Mutating an antibody Fv against GJ21863

The target was GJ21863, from Tepidicaulis.

Target sequence: MKKKQTAAPAATLLLTLMLAFMVPPASAQNIAKLRCADVDEEKIVPLAIWLDGYRAAHMKSTEADESWMTHVRDKLLMECEETPHALILPVIDEMIRRY

Starting Fv, numbered sequentially along each chain: VH: QVQLQQSDAELVKPGASVKISCKASGYKTSLRSMHWVKQKPEQGLEWIGYIYIYSGNTKYNEKFKGKATLTADKSSSTAYMQLNSLTSEDSAVYFCKMRPPNYWGQGTTLTVSS VL: DIVMTQSQKFMSTSLGNRVSVTCKASQNVLGLVAWFQQKPGQSPKTLIYSTTNRFSGVPDRFTGSGSGTDFTLTINNVQSEDLAEYFCQQDFQAPVTFGGGTKLEIK

Predicted starting complex, target first:
């Protein structure tokens, strides 16, 4: 015996998809201009994830490195504690060079 | 190296408020938050929230919204936690801490007794 | 909320043995796991942060390991002063959450 499947309401599905697409994009941020004082502890984990992508692209890799992500977070907290006006990207470029 | 010194133990009556302090020696940056943790005897650790001493920005565990109020004095590098409408359930040891690498404060015992 | 589970509440061992305290996160926490030691009547002390990094002054017989959701604190050559409770913590996202603790007894 085959049971008829009831489809989900199309209006409910379309509304969910339209709300997702109607979210405005975040403001663009130039990471090369980002300073320690612009980033707090709550924002530093998402930034470290993005910076792992930057590392991977620099190395022509598609593999994420979770250990490196945690080292980035820790390094930025330590460096930025001493020098809040420092640019972040030079620290990261040095870390990539030593990968 | 940041050292954390908390205020002395408190004995208070139900319904009162108390303000616990945590002084951070060696604190230099606005990037690090000061966290508060509750521990009841023979129980686990509960995170209350954090404050950035420099900016005053806070975040709370929903469980403690309305119970705890976090403030700071950046000139003295001191964080404060006020606990309102005290009951026996608020009797605990309260710690301040920063995220690693760092030490914990020594703890402040709060006893709420009729 | 991220649940940190320490499945063993109590462990018993003898001096000189190796013990492993385990902690499981309910999701990937990018290795932002710390381990604390707490002796009765004292504040917690940091042993390990970021999964593997030993905090200053911690003996090298304490080691951390793990990835993804599974984390381990290993105590080699257990000493009498290691009688304590051990907690894991994630600080990947708020609310910060702790494991329920593992009490180590030495016989």
């Amino acid at each position: 015996m085959k049971k008829k499947q009831t489809a989900a309401p199309a209006a409910t599905l379309l509304l969910t998809l339209m709300l997702a697409f109607m979210v405005p994009p975040a403001s663009a941020q130039n990471i090369a201009k980002l300073r320690c004082a612009d980033v707090d502890e709550e924002k530093i984990v998402p930034l470290a994830i993005w910076l792992d992508g930057y590392r991977a692209a620099h190395m022509k890799s598609t593999e994420a490195d979770e250990s490196w992500m945690t080292h980035v977070r820790d390094k930025l907290l330590m460096e930025c504690e001493e020098t809040p006006h420092a640019l972040i990207l030079p620290v990261i470029d040095e870390m990539i060079r030593r990968y | 190296q940041v050292q954390l010194q908390q205020s002395d133990a408190e004995l208070v009556k139900p319904g009162a408020s108390v303000k616990i302090s945590c002084k951070a020696s060696g604190y230099k940056t606005s990037l690090r938050s000061m966290h508060w943790v509750k521990q009841k005897p023979e129980q686990g650790l509960e995170w209350i929230g954090y404050i950035y001493i420099y900016s005053g920005n806070t975040k709370y565990n929903e469980k403690f919204k309305g119970k705890a109020t976090l403030t700071a004095d950046k000139s003295s590098s001191t964080a404060y936690m006020q606990l309102n409408s005290l009951t026996s359930e608020d009797s605990a040891v309260y710690f301040c801490k920063m995220r690693p690498p760092n030490y914990w404060g020594q703890g402040t015992t709060l006893t709420v007794s009729s | 909320d991220i649940v940190m589970t320490q499945s063993q509440k109590f462990m018993s061992t003898s001096l000189g043995n190796r013990v492993s305290v385990t902690c499981k996160a309910s999701q990937n926490v990018l290795g932002l796991v710390a381990w604390f030691q707490q002796k009765p009547g004292q504040s917690p002390k940091t042993l390990i942060y970021s999964t593997t990094n030993r905090f200053s002054g911690v003996p090298d017989r304490f080691t951390g390991s793990g990835s993804g959701t599974d984390f381990t604190l290993t105590i080699n050559n257990v000493q009498s002063e290691d009688l304590a409770e051990y907690f894991c913590q994630q600080d990947f996202q708020a609310p910060v959450t702790f494991g329920g603790g593992t009490k180590l007894e030495i016989k």

Every structure and binding outcome here was computed rather than measured.

The first step was VL L32→F, at a CDR-L1 leucine that lay against target V45, T70 and R73. Computationally, the mutant bound far better than the starting design and became the baseline. The phenylalanine kept those neighbors and added target M69, while VH H35 gained a hydrogen bond to target E41. The larger ring probably filled this helical patch more completely.

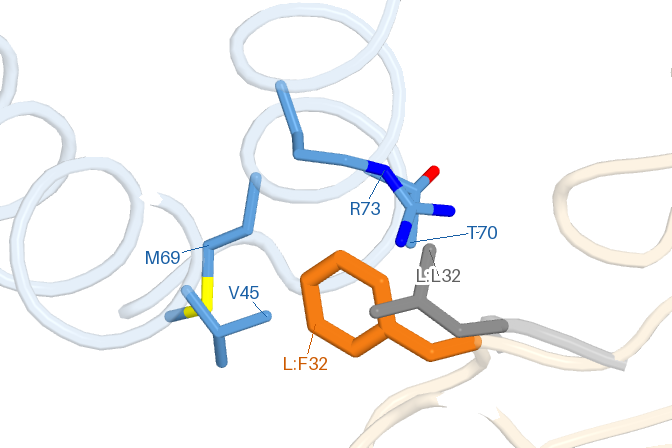
VL L32→F, with the old side chain in gray, the new one in orange, and target V45, M69, T70 and R73 in blue. Here and below, any dashes link polar atoms that lie close in one sampled model; a bond that most other predictions lack is treated as absent in the text.

Next came VH P101→R / VL L30→I. The CDR-H3 proline grazed target E81, and the leucine touched target I49 and E66. Versus the baseline, the pair was predicted to bind better, and both were kept. The arginine formed a salt bridge with target E81 and met M78, while the isoleucine added target M69. Pairing opposite charges plausibly helped, though neither mutation was tested alone.

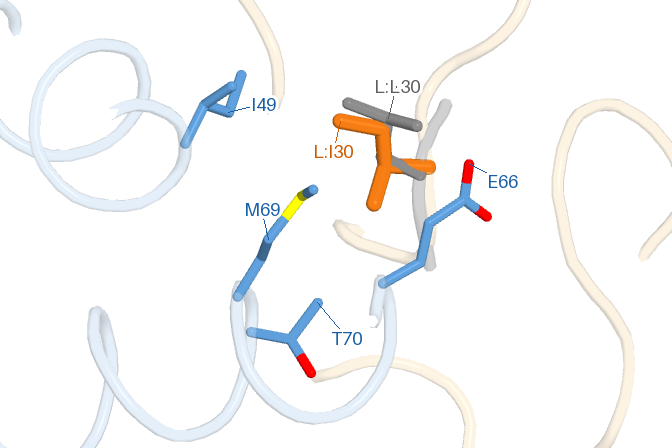
VL L30→I beside target I49, E66, M69 and T70.

Step three was VH L31→G / VL I30→L / VL A94→Y. VH L31 touched target C36, A37, C80 and P84, VL I30 touched target I49, E66 and M69, and VL A94 had no steady partner. When introduced together, these improved predicted binding and were carried forward. The glycine shed the leucine's contacts but kept a main-chain hydrogen bond with target E81, and the restored VL L30 let go of target M69. The CDR-L3 tyrosine hydrogen-bonded to target E41 and leaned on E42, perhaps putting an idle position to use.

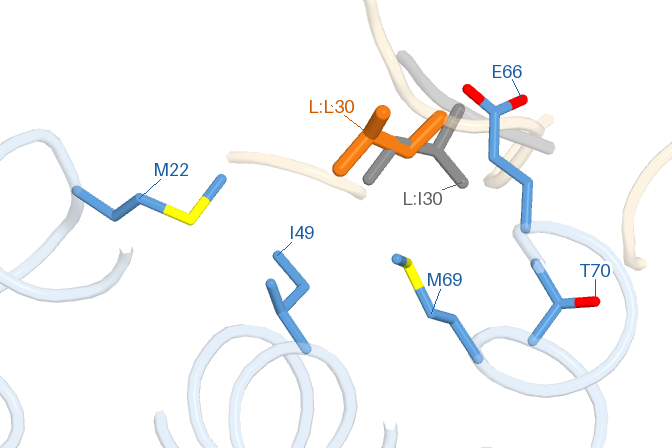
VL I30→L near target I49, E66 and M69.

Step four was VH Y52→N / VL D91→I / VL F92→W. The tyrosine contacted target D40 and the E41 backbone, the aspartate formed a salt bridge with target R73, and the phenylalanine touched target V45 and I49. As a result of these mutations, much predicted affinity was lost, and the baseline stayed. The complex could not be modelled reliably, so blaming the missing salt bridge would be a guess.

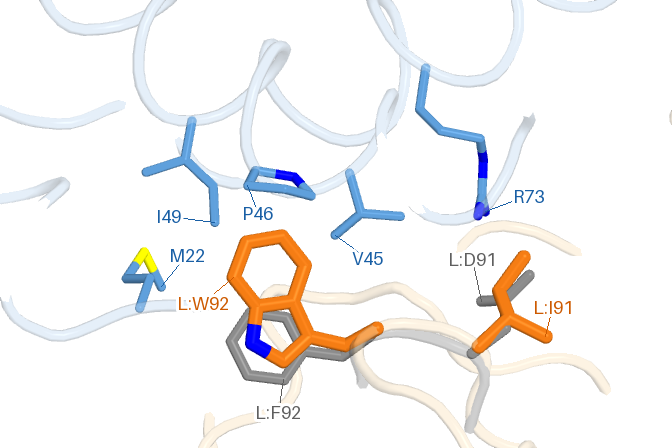
VL F92→W / VL D91→I laid onto the earlier pose, near target V45, I49 and R73.

Step five tried VH T29→G / VH S33→T / VH S55→N. Of these, only VH S33 had a steady contact, a hydrogen bond to target E41. Honestly, the mutant looked like an improvement in the predictions, and it became the baseline. The threonine kept that bond and also nestled against the glutamate, probably through its extra methyl group. The other two new residues only brushed the target, but VH Y52 and Y54 both reached target A37. Closer packing may have outweighed the losses, which included a salt bridge from VH R32 to target E81.

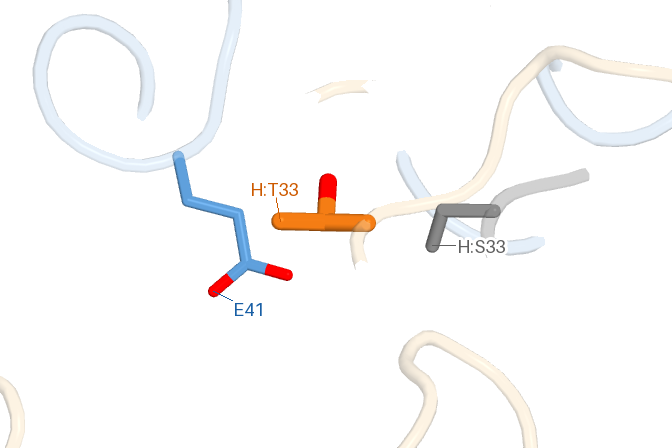
VH S33→T beside target E41.

Then came VH G31→N / VH Y50→A / VL Y94→I. The glycine had its main-chain bond to target E81, both tyrosines touched target E41 and E42, and VH Y50 also hydrogen-bonded to target D40 and the E42 backbone. Computationally, this binder compared very unfavorably with the baseline and was dropped. The asparagine gained contacts around target C80, but neither tyrosine's replacement held the target, and VH T33 and H35 lost their bonds to target E41. Losing hold of that acidic loop was the likely cost.

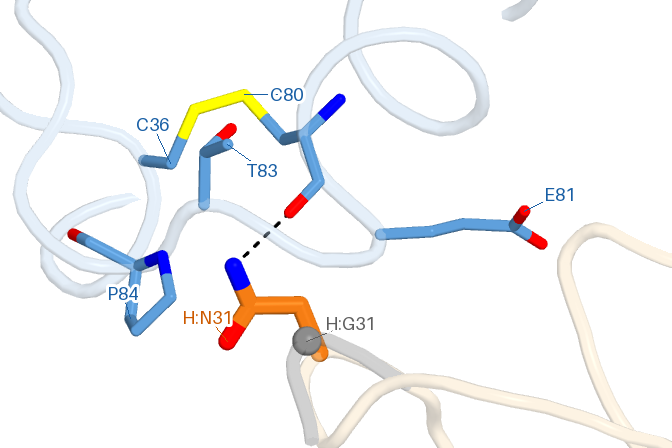
VH G31→N near target C80, E81 and P84.

Step seven made VH G31→L alone, at the glycine bonded to the backbone of target E81. Versus the baseline, it was predicted to bind worse, so glycine stayed. The leucine kept the bond and touched target C36, A37 and P84, but VH Y50 lost target D40 and VH Y52 lost target A37. Bulk here seemed to buy local contacts at the expense of CDR-H2.

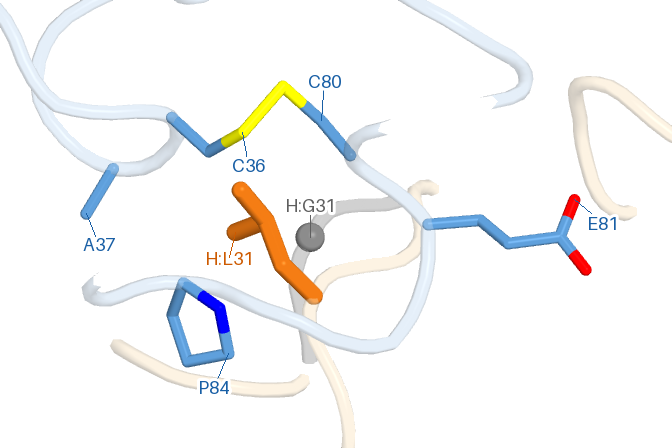
VH G31→L near target C36, A37, E81 and P84.

Step eight, VH G31→I / VH N57→D, changed the same glycine and an asparagine that grazed target D40. When introduced, the pair severely impaired modelled binding and was discarded. The binder shifted, neither new residue made steady contact, and VH T33 and H35 lost their hydrogen bonds to target E41. Either the branched isoleucine or a negative charge near the acidic loop could have been responsible.

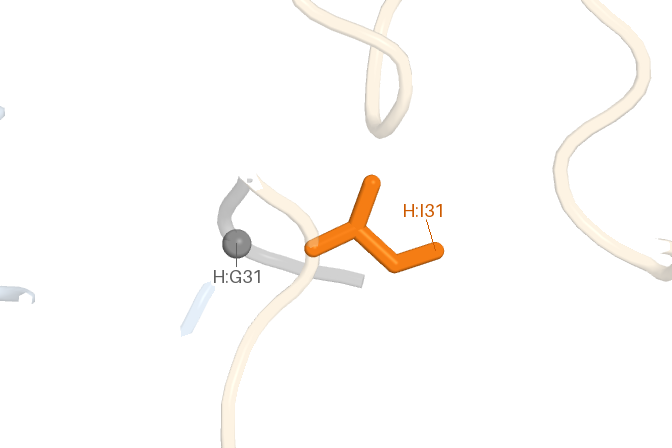
VH G31→I, with the old binder laid onto the new pose and no target residue close enough to draw.

Step nine was VH G31→E / VL Y49→T / VL S50→D. The glycine bonded to target E81, the framework tyrosine rested on target D74, and the CDR-L2 serine touched target T70 and hydrogen-bonded to D74. With these mutations, predicted affinity fell sharply, and none was kept. No trustworthy binding arrangement emerged, but placing acids beside target E81 and D74 may have caused repulsion.

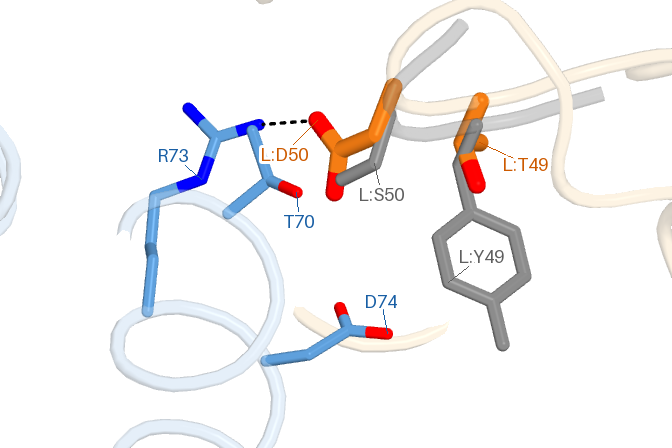
VL S50→D / VL Y49→T near target T70, R73 and D74.

Next was VL N28→H / VL S50→R / VL F92→I. The asparagine skimmed target E66, the serine met target T70 and D74, and the phenylalanine lay against target V45. The mutant looked like a big step backward in the predictions and was set aside. The histidine still only skimmed target E66, and the arginine made a salt bridge with target D74. However, the isoleucine hardly reached target V45, and VL F32 lost target M69. The new charge pair apparently could not offset poorer hydrophobic packing.

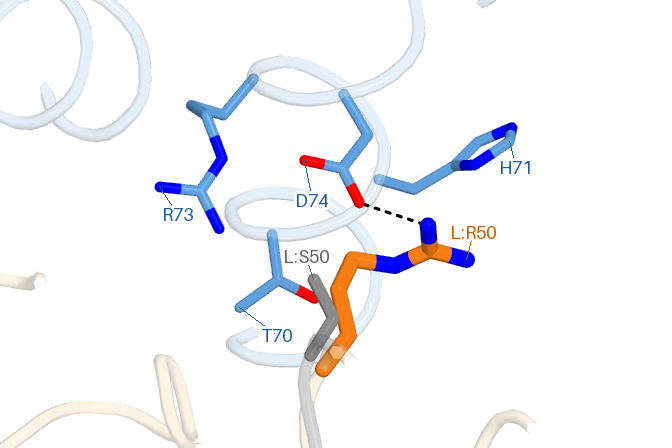
VL S50→R near target T70, H71 and D74.

Step eleven, VH T33→I, replaced the threonine that touched and hydrogen-bonded to target E41. Computationally, this binder compared unfavorably with the baseline, and threonine stayed. The isoleucine still touched the glutamate but could not bond to it. Since both side chains are beta-branched, the missing hydroxyl was the likely cause.

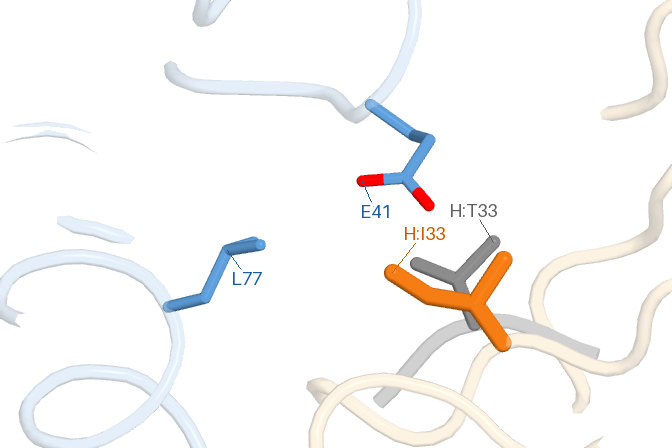
VH T33→I near target E41 and L77.

Step twelve was VH Y50→F / VH Y52→N / VH K59→R, all in CDR-H2. VH Y50 spanned target D40 to E42, VH Y52 touched target A37 and D40, and the lysine formed a salt bridge with target E42. Versus the baseline, the trio was predicted to bind far worse and was dropped. The arginine preserved the bridge, but the phenylalanine lost target D40 and its hydrogen bonding, and the asparagine found no steady partner. The tyrosine changes looked the more suspect.

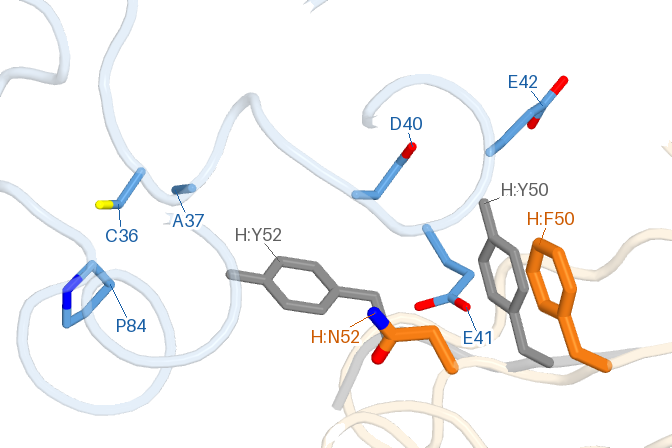
VH Y50→F / VH Y52→N near target A37, D40, E41 and E42.

VH Y50→L then changed only the tyrosine lying along target D40, E41 and E42. When introduced, it greatly impaired predicted binding and was rejected. The leucine merely grazed target E42, and VH Y52 and Y54 both lost target A37. This loop seemed to need the tyrosine's broad ring, and probably its hydroxyl too.

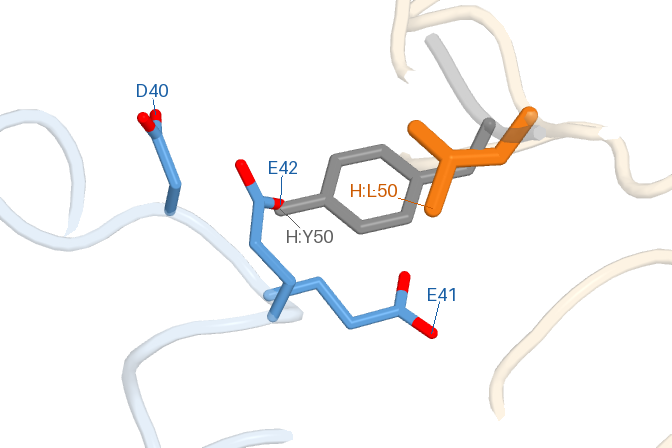
VH Y50→L beside target D40, E41 and E42.

Step fourteen, VH Y50→R / VH R101→N / VL Y49→H, replaced that same tyrosine, the arginine paired with target E81, and the tyrosine on target D74. As a result, a great deal of predicted affinity was lost, and the baseline stood. The binder could not be placed with confidence, so there were no contacts to explain the loss.

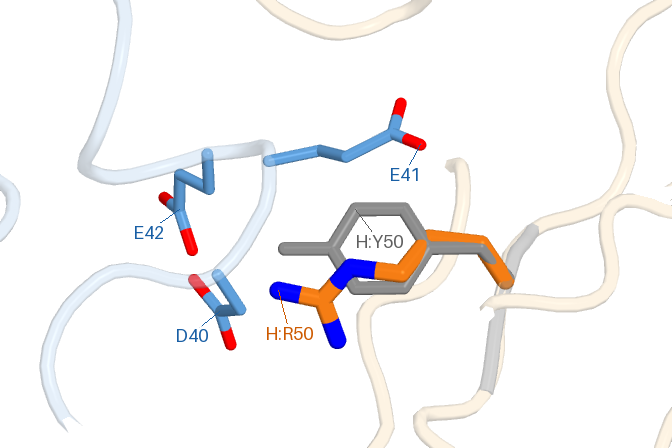
VH Y50→R laid onto the earlier pose, beside target D40, E41 and E42.

Step fifteen was VL G31→K / VL Y94→D. This glycine brushed target T70, and the tyrosine lay against target E41 and E42. Honestly, the mutant looked like a large predicted setback, and it was not kept. Its position on the target was uncertain, though an aspartate facing two glutamates would plausibly be repelled.

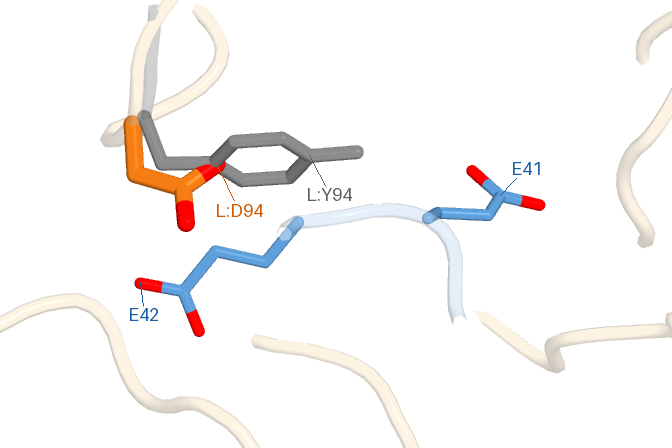
VL Y94→D laid onto the earlier pose, beside target E41 and E42.

The best design overall came from step five, carrying VH T29→G / L31→G / S33→T / S55→N / P101→R and VL L32→F / A94→Y. It was predicted to bind far better than the start, with a confidently modelled interface.

Final sequence: VH: QVQLQQSDAELVKPGASVKISCKASGYKGSGRTMHWVKQKPEQGLEWIGYIYIYNGNTKYNEKFKGKATLTADKSSSTAYMQLNSLTSEDSAVYFCKMRPRNYWGQGTTLTVSS VL: DIVMTQSQKFMSTSLGNRVSVTCKASQNVLGFVAWFQQKPGQSPKTLIYSTTNRFSGVPDRFTGSGSGTDFTLTINNVQSEDLAEYFCQQDFQYPVTFGGGTKLEIK

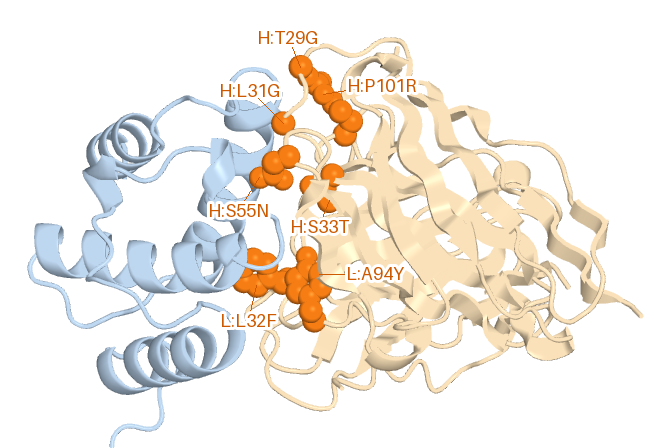
The whole final complex, with the target in pale blue, the binder in pale orange, and side chains that differ from the start as orange spheres.

The predictions favored a binder that surrounded the target's acidic D40 to E42 loop with rings, hydrogen-bond donors and positive charge. Tyrosine at VH 50 and a hydroxyl-bearing threonine at VH 33 had the most direct support, with VH H35, Y52, K59 and R99 and VL Y94 completing the contact. On the target's helices, phenylalanine at VL 32 gave the clearest gain. The favored design also kept VL F92 on target V45, VL D91 paired with target R73, VL Y49 and S50 at target D74, and VH R101 paired with target E81.

At VH 31, the predictions favored glycine, even over a leucine that touched more of the target. They disfavored variants that stripped the interface of aromatic rings or hydroxyls, or set new acids beside the target's own, though most of those changes were tried only in combination.